The binder covers a mostly helical surface of a dual specificity protein phosphatase from Neocopepoda, where aromatic side chains and a proline lie among several lysines. All structures and binding outcomes here are computer predictions, not measurements.

Target sequence: MCVVLDYTEETNFHHLLIIASDWTINLNKLAANCRNISDEVFPGIHVGDKGAAKNAFYLKKVGISHVLNTAEGTRNGLVDTNAKFYKPFGINYKGLKLLDVAQTNISMYFQEVSDYIDEALRNGGKVLVNCMMGMSRSSTCVLAYLMLRQNMTAVEALTEVRKHRDIRPNDGFLRQLADLDNKLRRERGLLK

Starting design, a minibinder of 63 residues: MILTKKEQKELMKVFKKQVKKALKKGKITEEDAKQFIENMQGYIKANDFEAIKDALEFMADLQ

The predicted pose of the binder on its target:
Amino acid sequence: MCVVLDYTEETNFHHLLIIASDWTINLNKLAANCRNISDEVFPGIHVGDKGAAKNAFYLKKVGISHVLNTAEGTRNGLVDTNAKFYKPFGINYKGLKLLDVAQTNISMYFQEVSDYIDEALRNGGKVLVNCMMGMSRSSTCVLAYLMLRQNMTAVEALTEVRKHRDIRPNDGFLRQLADLDNKLRRERGLLK
Amino acid sequence: MILTKKEQKELMKVFKKQVKKALKKGKITEEDAKQFIENMQGYIKANDFEAIKDALEFMADLQ
């Protein structure tokens, strides 16, 4: 299927899955044959893994003012950081205890995370959004922000972010993003 | 590159001196100092030269 933006038709999970799987969008990153611990995927917004989140000296050096940990916790697959960890660096912190499984209701946090990211950027700051791998939970939250605050469709947001980082929200998150996209398009008068 | 034990010890010695200086100047708390030492120990153990460099630069700038 051709990945062509059609603002008059409903976005569905299948469209997002095609885009998320399309390696041609992220050729420069794939050709590098390595994954950075973080990447700037939109002006002032960084998506990163556990390694990026735990290197607060680096985060301070590059001007990160806010961290959103979408995988807060101590168990396997989670990232054990908190507000205390970042306090000596003057970095603001928000944590969500999300599991990277399709059944996780991540959409209940879309407004909250979008407000947090927006606050960071409006104050002249930069935000790192992290999870364990920087692929699913963190990228989903950034995509929601782009849809809610930058007026992007899910297709536009996913396409833009994948130019900068090889992200892949799990299938449940893609469905929740499609639901948000359809809701926003109706509200904005973009559906027939 | 893998750091020798001598190099690891010297790096930690330099970093601890910087941390102690910042603590004496009131730039950081005792709790901050403990966290910074733990972070640097981890970077050295992982042979993460960029993280080591970033930590040393941060402490120098803090002075």

At first, the binder's second and third helices rest on target Phe57, Tyr58, Pro88 and Phe89, with salt bridges to target Lys61 and Lys84. Each round alters the running best and is compared with it.

## Round 1

What happens when the binder's third helix takes the swap alanine 55 to methionine?

Prediction: The variant is predicted to bind worse and is dropped. Binder Ala55 rests against target Phe57, while methionine leaves the binder without a reliable placement, perhaps because a long side chain does not fit.

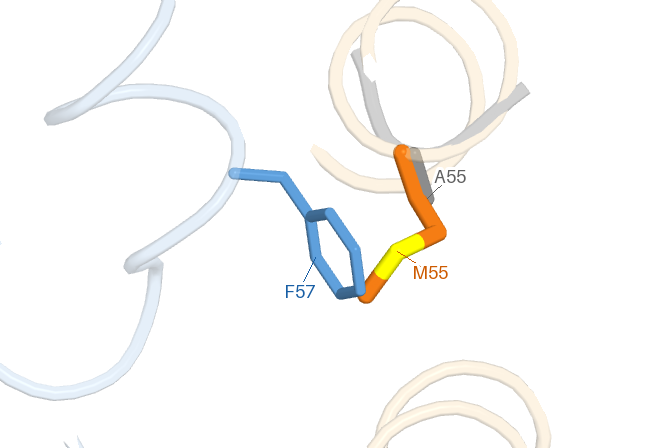
Alanine 55 to methionine near target Phe57, overlaid on the earlier pose, with the old side chain gray, the new orange and the target blue. Dashes in these pictures mark polar contacts in a single prediction; some don't hold up in repeat predictions, and the text doesn't count them.

## Round 2

What does alanine 51 to serine do in the same helix?

Prediction: It is predicted to boost binding greatly, giving a new running best. Alanine only grazes target Asn55, whereas serine sits against it and forms a hydrogen bond, plausibly suiting that polar amide. The binder shifts: its Gln35 meets target Pro88, and its Asp54 trades a salt bridge with target Lys61 for a hydrogen bond to target Asn55.

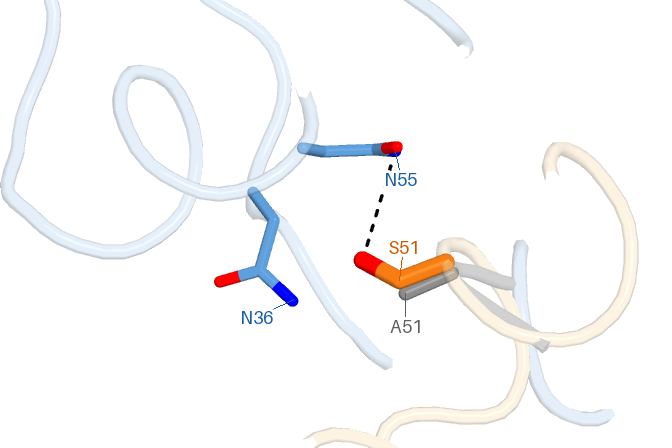
Alanine 51 to serine beside target Asn36 and Asn55, with the old binder overlaid on the new pose.

## Round 3

How do aspartate 32 to histidine, in the second helix, and phenylalanine 58 to valine, in the third, fare together?

Prediction: The pair is predicted to be very damaging and is discarded. Binder Asp32 had touched target Pro88, and binder Phe58 target Phe57 and Phe89. No dependable complex emerges, and either swap could be responsible.

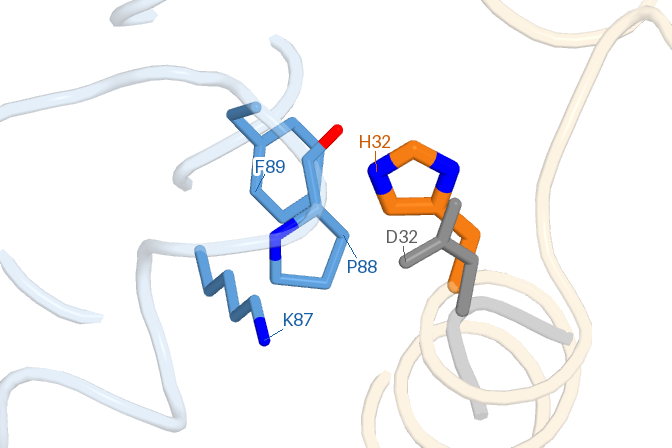
Aspartate 32 to histidine on the earlier pose, near target Lys87, Pro88 and Phe89.

## Round 4

What follows from asparagine 39 to isoleucine, in the second helix, plus glutamate 50 to serine, in the third?

Prediction: This design is predicted to bind better, and both swaps carry forward. Binder residue 39 moves from target Phe57 and Phe85 to Phe85 and Phe89, fitting partners for a nonpolar side chain. Binder Ser50 meets target Ala31, where glutamate had only skimmed the surface. In the shifted pose, binder Gln35 and Tyr43 gain hydrogen bonds to the backbones of target Lys84 and Ala56, respectively. Neither swap can take sole credit.

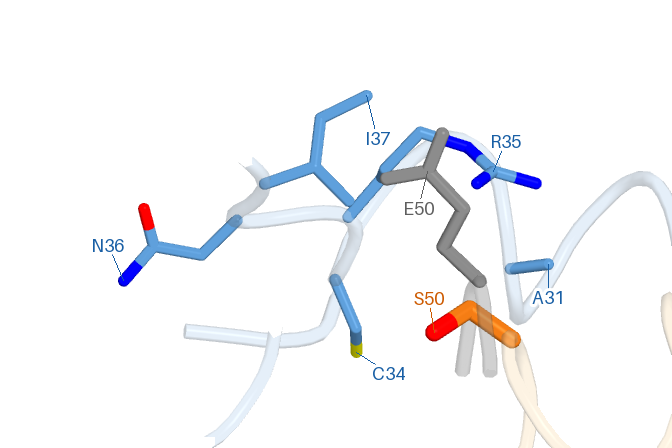
Glutamate 50 to serine near target Ala31, Cys34 and Arg35.

## Round 5

What is the effect of phenylalanine 58 to alanine?

Prediction: The swap is predicted to diminish binding sharply and is not kept. The binder's ring lies against target Phe57 and Lys60. A methyl group probably cannot replace that packing, and the binder's position becomes uncertain.

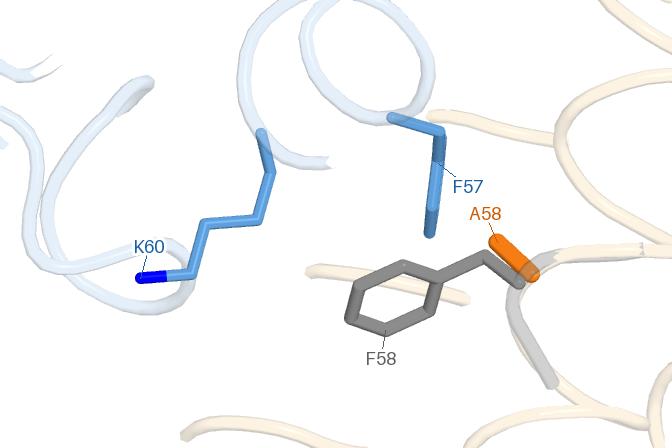
Phenylalanine 58 to alanine on the earlier pose, beside target Phe57 and Lys60.

## Round 6

What about glutamate 7 to tyrosine, in the first helix, with serine 51 to aspartate?

Prediction: The result is predicted to bind far worse, so the running best stands. Binder position 7 has no lasting target contact either way. Binder Ser51 by now simply rests on target Asn55, and aspartate adds a hydrogen bond there. However, the pose shifts and binder Tyr43 loses its packing against target Lys54 and its bond to target Ala56, which may outweigh the gain.

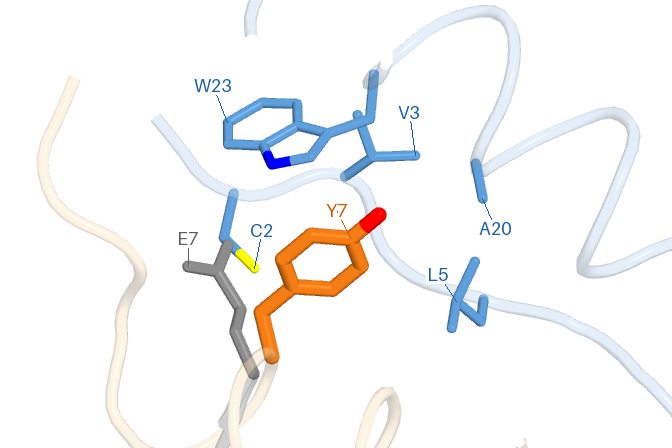
Glutamate 7 to tyrosine near target Ala20 and Trp23, with the old binder overlaid on the new pose.

## Round 7

How does phenylalanine 58 to serine fare?

Prediction: It is predicted to be highly damaging and is set aside. No convincing pose remains, probably because a small polar group cannot cover target Phe57 and Lys60 as the ring does.

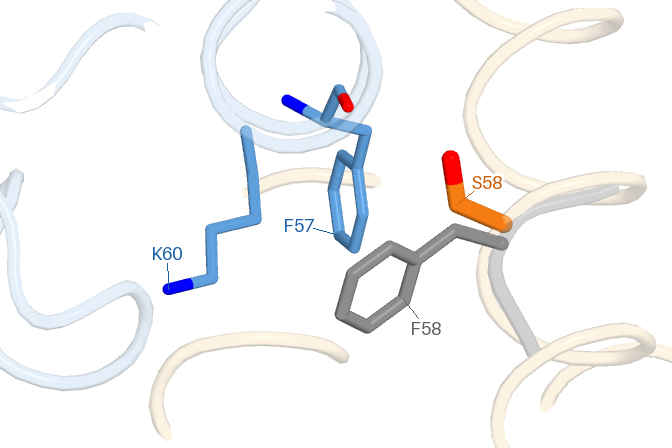
Phenylalanine 58 to serine beside target Phe57 and Lys60, overlaid on the earlier pose.

## Round 8

What does glutamate 7 to phenylalanine do?

Prediction: This swap is predicted to diminish binding and is dropped. The binder adopts a different pose, but neither side chain holds a steady contact with the target, so contacts do not explain the result.

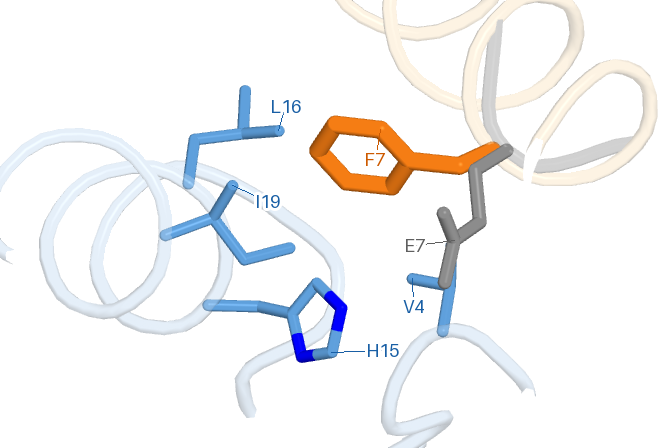
Glutamate 7 to phenylalanine near target His15, Leu16 and Ile19, with the old binder overlaid on the new pose.

## Round 9

What comes of glutamate 10 to glycine, in the first helix, with lysine 53 to glutamate, in the third?

Prediction: The variant is predicted to bind much worse, and neither swap stays. Binder Glu10 has no stable target partner, while binder Lys53 lies along target Leu27, Asn28 and Ala31, near the like-charged Arg35. Reversing that charge looks attractive, yet no reliable complex forms. Lost lysine packing or a helix loosened by glycine could be the cause.

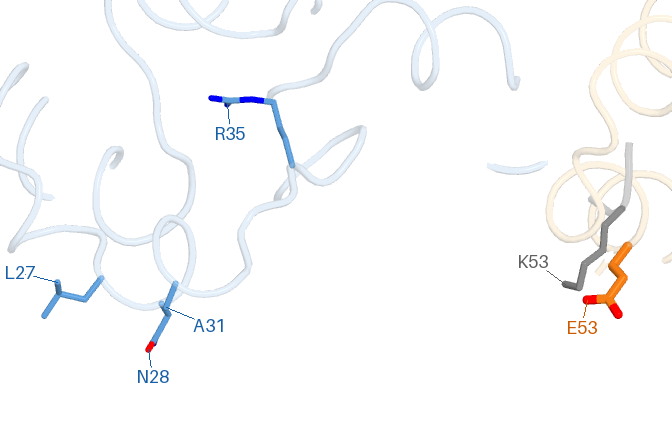
Lysine 53 to glutamate among target Leu27, Asn28, Ala31 and Arg35.

## Round 10

How does the design respond to glutamate 57 to glutamine in the third helix?

Prediction: The swap is predicted to be tolerated, with about the same binding, and the running best is unchanged. A salt bridge to target Lys61 fades to a glancing touch as the pose shifts, suggesting that this charge pair contributes little.

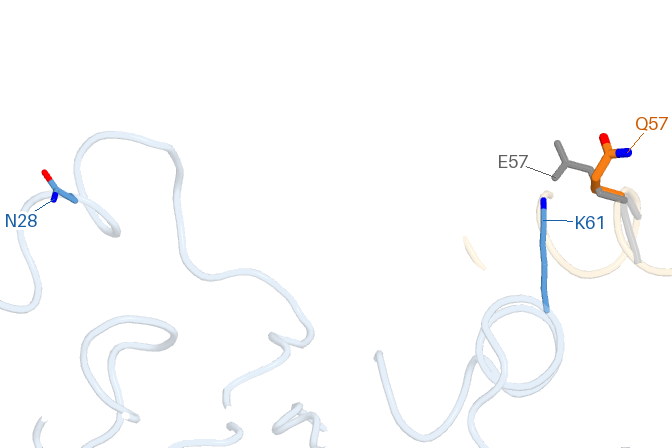
Glutamate 57 to glutamine near target Asn28 and Lys61.

## Round 11

What happens with tyrosine 43 to histidine, in the second helix, and phenylalanine 49 to methionine, in the third?

Prediction: Together they are predicted to diminish binding severely and are discarded. Binder Tyr43 hydrogen-bonds to the backbone of target Lys54 and Ala56 and leans on target Lys54 and Phe57, whereas the shorter histidine engages target Asn55. Methionine loses binder Phe49's contacts with target Leu27 and Leu30. Either loss may matter.

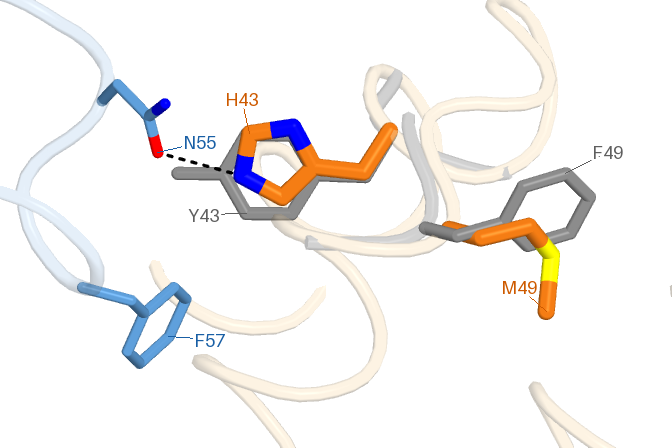
Tyrosine 43 to histidine and phenylalanine 49 to methionine, with target Asn55 and Phe57 and the old binder overlaid on the new pose.

## Round 12

What results from lysine 53 to methionine with phenylalanine 58 to glutamine?

Prediction: This design is predicted to bind far worse and is dropped. The old side chains touched target Leu27, Asn28 and Ala31, and target Phe57 and Lys60, respectively, but the variant has no trustworthy placement. Losing the ring may suffice to explain this, though methionine's part is unknown.

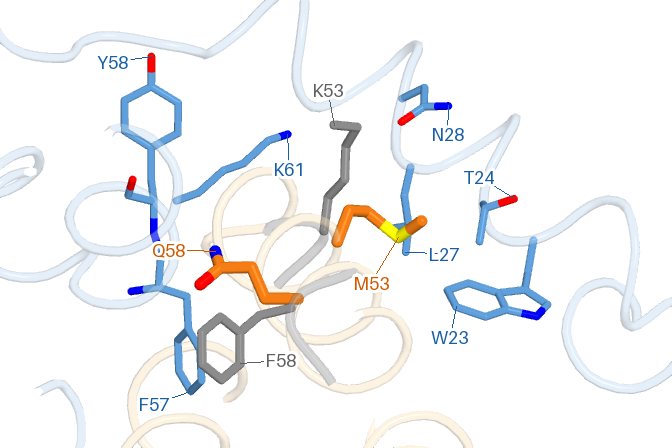
Lysine 53 to methionine and phenylalanine 58 to glutamine on the earlier pose, near target Leu27, Asn28 and Phe57.

## Round 13

How do phenylalanine 49 to leucine and serine 50 to glutamate fare?

Prediction: They are predicted to be strongly damaging, leaving the running best in place. Binder Phe49 had met target Leu27 and Leu30, and binder Ser50 target Ala31, but now the pose is unresolved. Leucine may reach less far, or the restored glutamate may crowd the site.

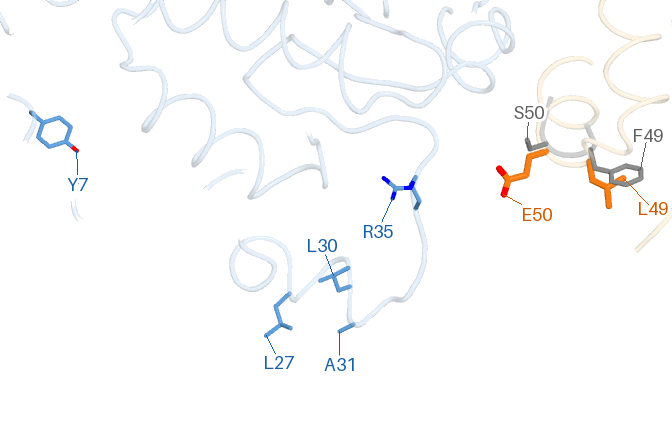
Phenylalanine 49 to leucine and serine 50 to glutamate near target Leu27, Leu30 and Ala31.

## Round 14

What is the effect of aspartate 54 to serine in the third helix?

Prediction: The swap is predicted to be advantageous and joins the running best. Serine keeps the hydrogen bond to target Asn55 and the contact with target Tyr58, giving up a salt bridge to target Arg35. A small neutral group may be easier to bury here. The shifted pose also separates binder Lys53 from target Arg35, possibly easing repulsion.

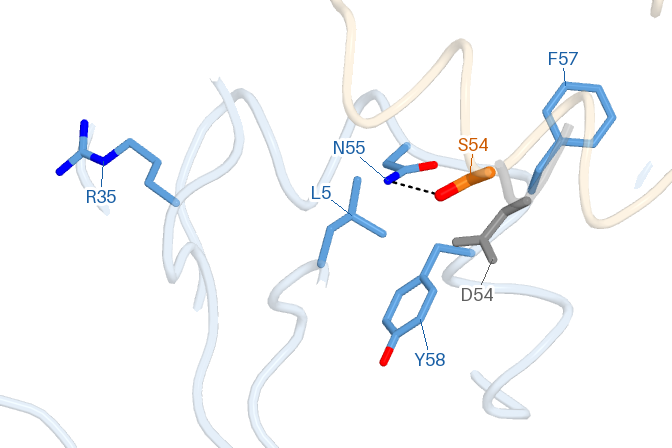
Aspartate 54 to serine among target Arg35, Asn55 and Tyr58.

## Round 15

What does phenylalanine 58 to histidine do?

Prediction: With histidine the design is predicted to bind worse, so phenylalanine stays. The new ring still meets target Phe57 but loses target Lys60. A defined pose survives, unlike with alanine or serine, suggesting that a smaller, more polar ring is a partial substitute.

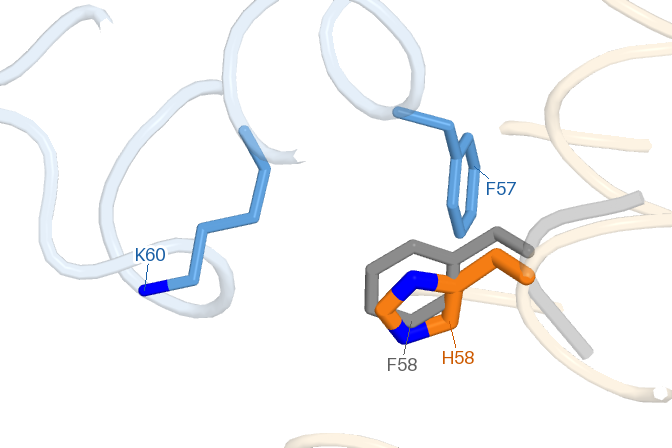
Phenylalanine 58 to histidine beside target Phe57 and Lys60.

## Round 16

What follows from serine 51 to leucine?

Prediction: Leucine is predicted to diminish binding and is not adopted. It touches target Lys54 as well as Asn55, but binder Ser54 loses contact with target Tyr58. Nonpolar bulk may fit this polar spot poorly.

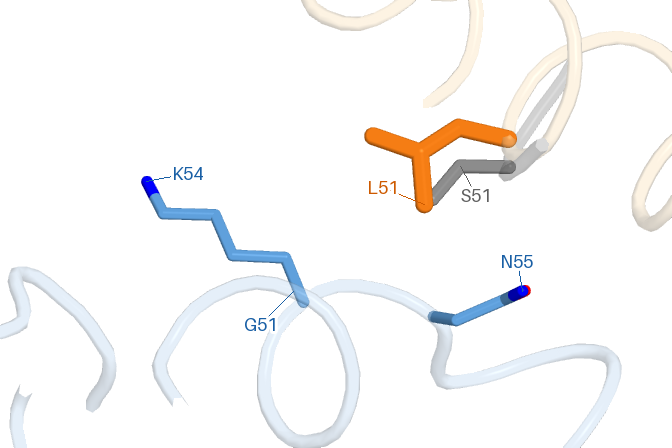
Serine 51 to leucine near target Gly51, Lys54 and Asn55.

## The overall best

The design from round 14 is predicted to bind far better than the start. It carries asparagine 39 to isoleucine, glutamate 50 to serine, alanine 51 to serine and aspartate 54 to serine.

Final sequence: MILTKKEQKELMKVFKKQVKKALKKGKITEEDAKQFIEIMQGYIKANDFSSIKSALEFMADLQ

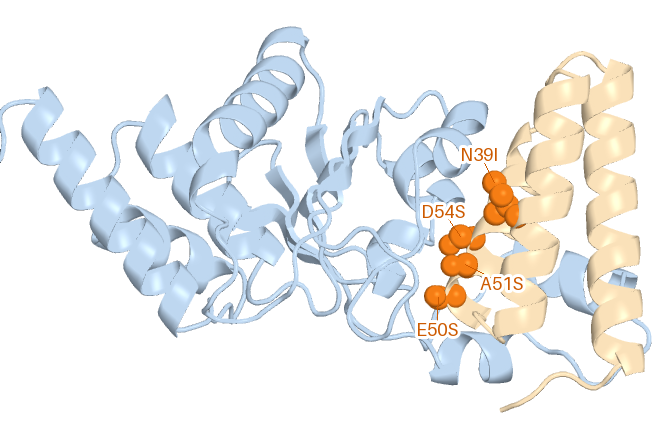
The final complex, with the target pale blue, the binder pale orange and side chains that differ from the start as orange spheres.

The predictions favor nonpolar cover for the target's aromatic patch. Binder Phe36, Tyr43, Ala55 and Phe58 surround target Phe57, while binder Ile39 meets target Phe85 and Phe89. Phenylalanine outperforms every replacement tried at binder position 58, and alanine is preferred to methionine at 55. Binder Gln35 and Tyr43 add hydrogen bonds to the target's backbone.

Around target Asn55, the predictions favor small, neutral, polar side chains, with serine at binder positions 51 and 54. Support for binder Ile39, Tyr43, Phe49, Ser50 and Lys53 is less direct, coming from paired swaps, and the salt bridges from binder positions 54 and 57 appear dispensable. On the binder, the predictions argue against removing the ring at 58, adding bulk at 51 or 55, and placing an aromatic residue at 7.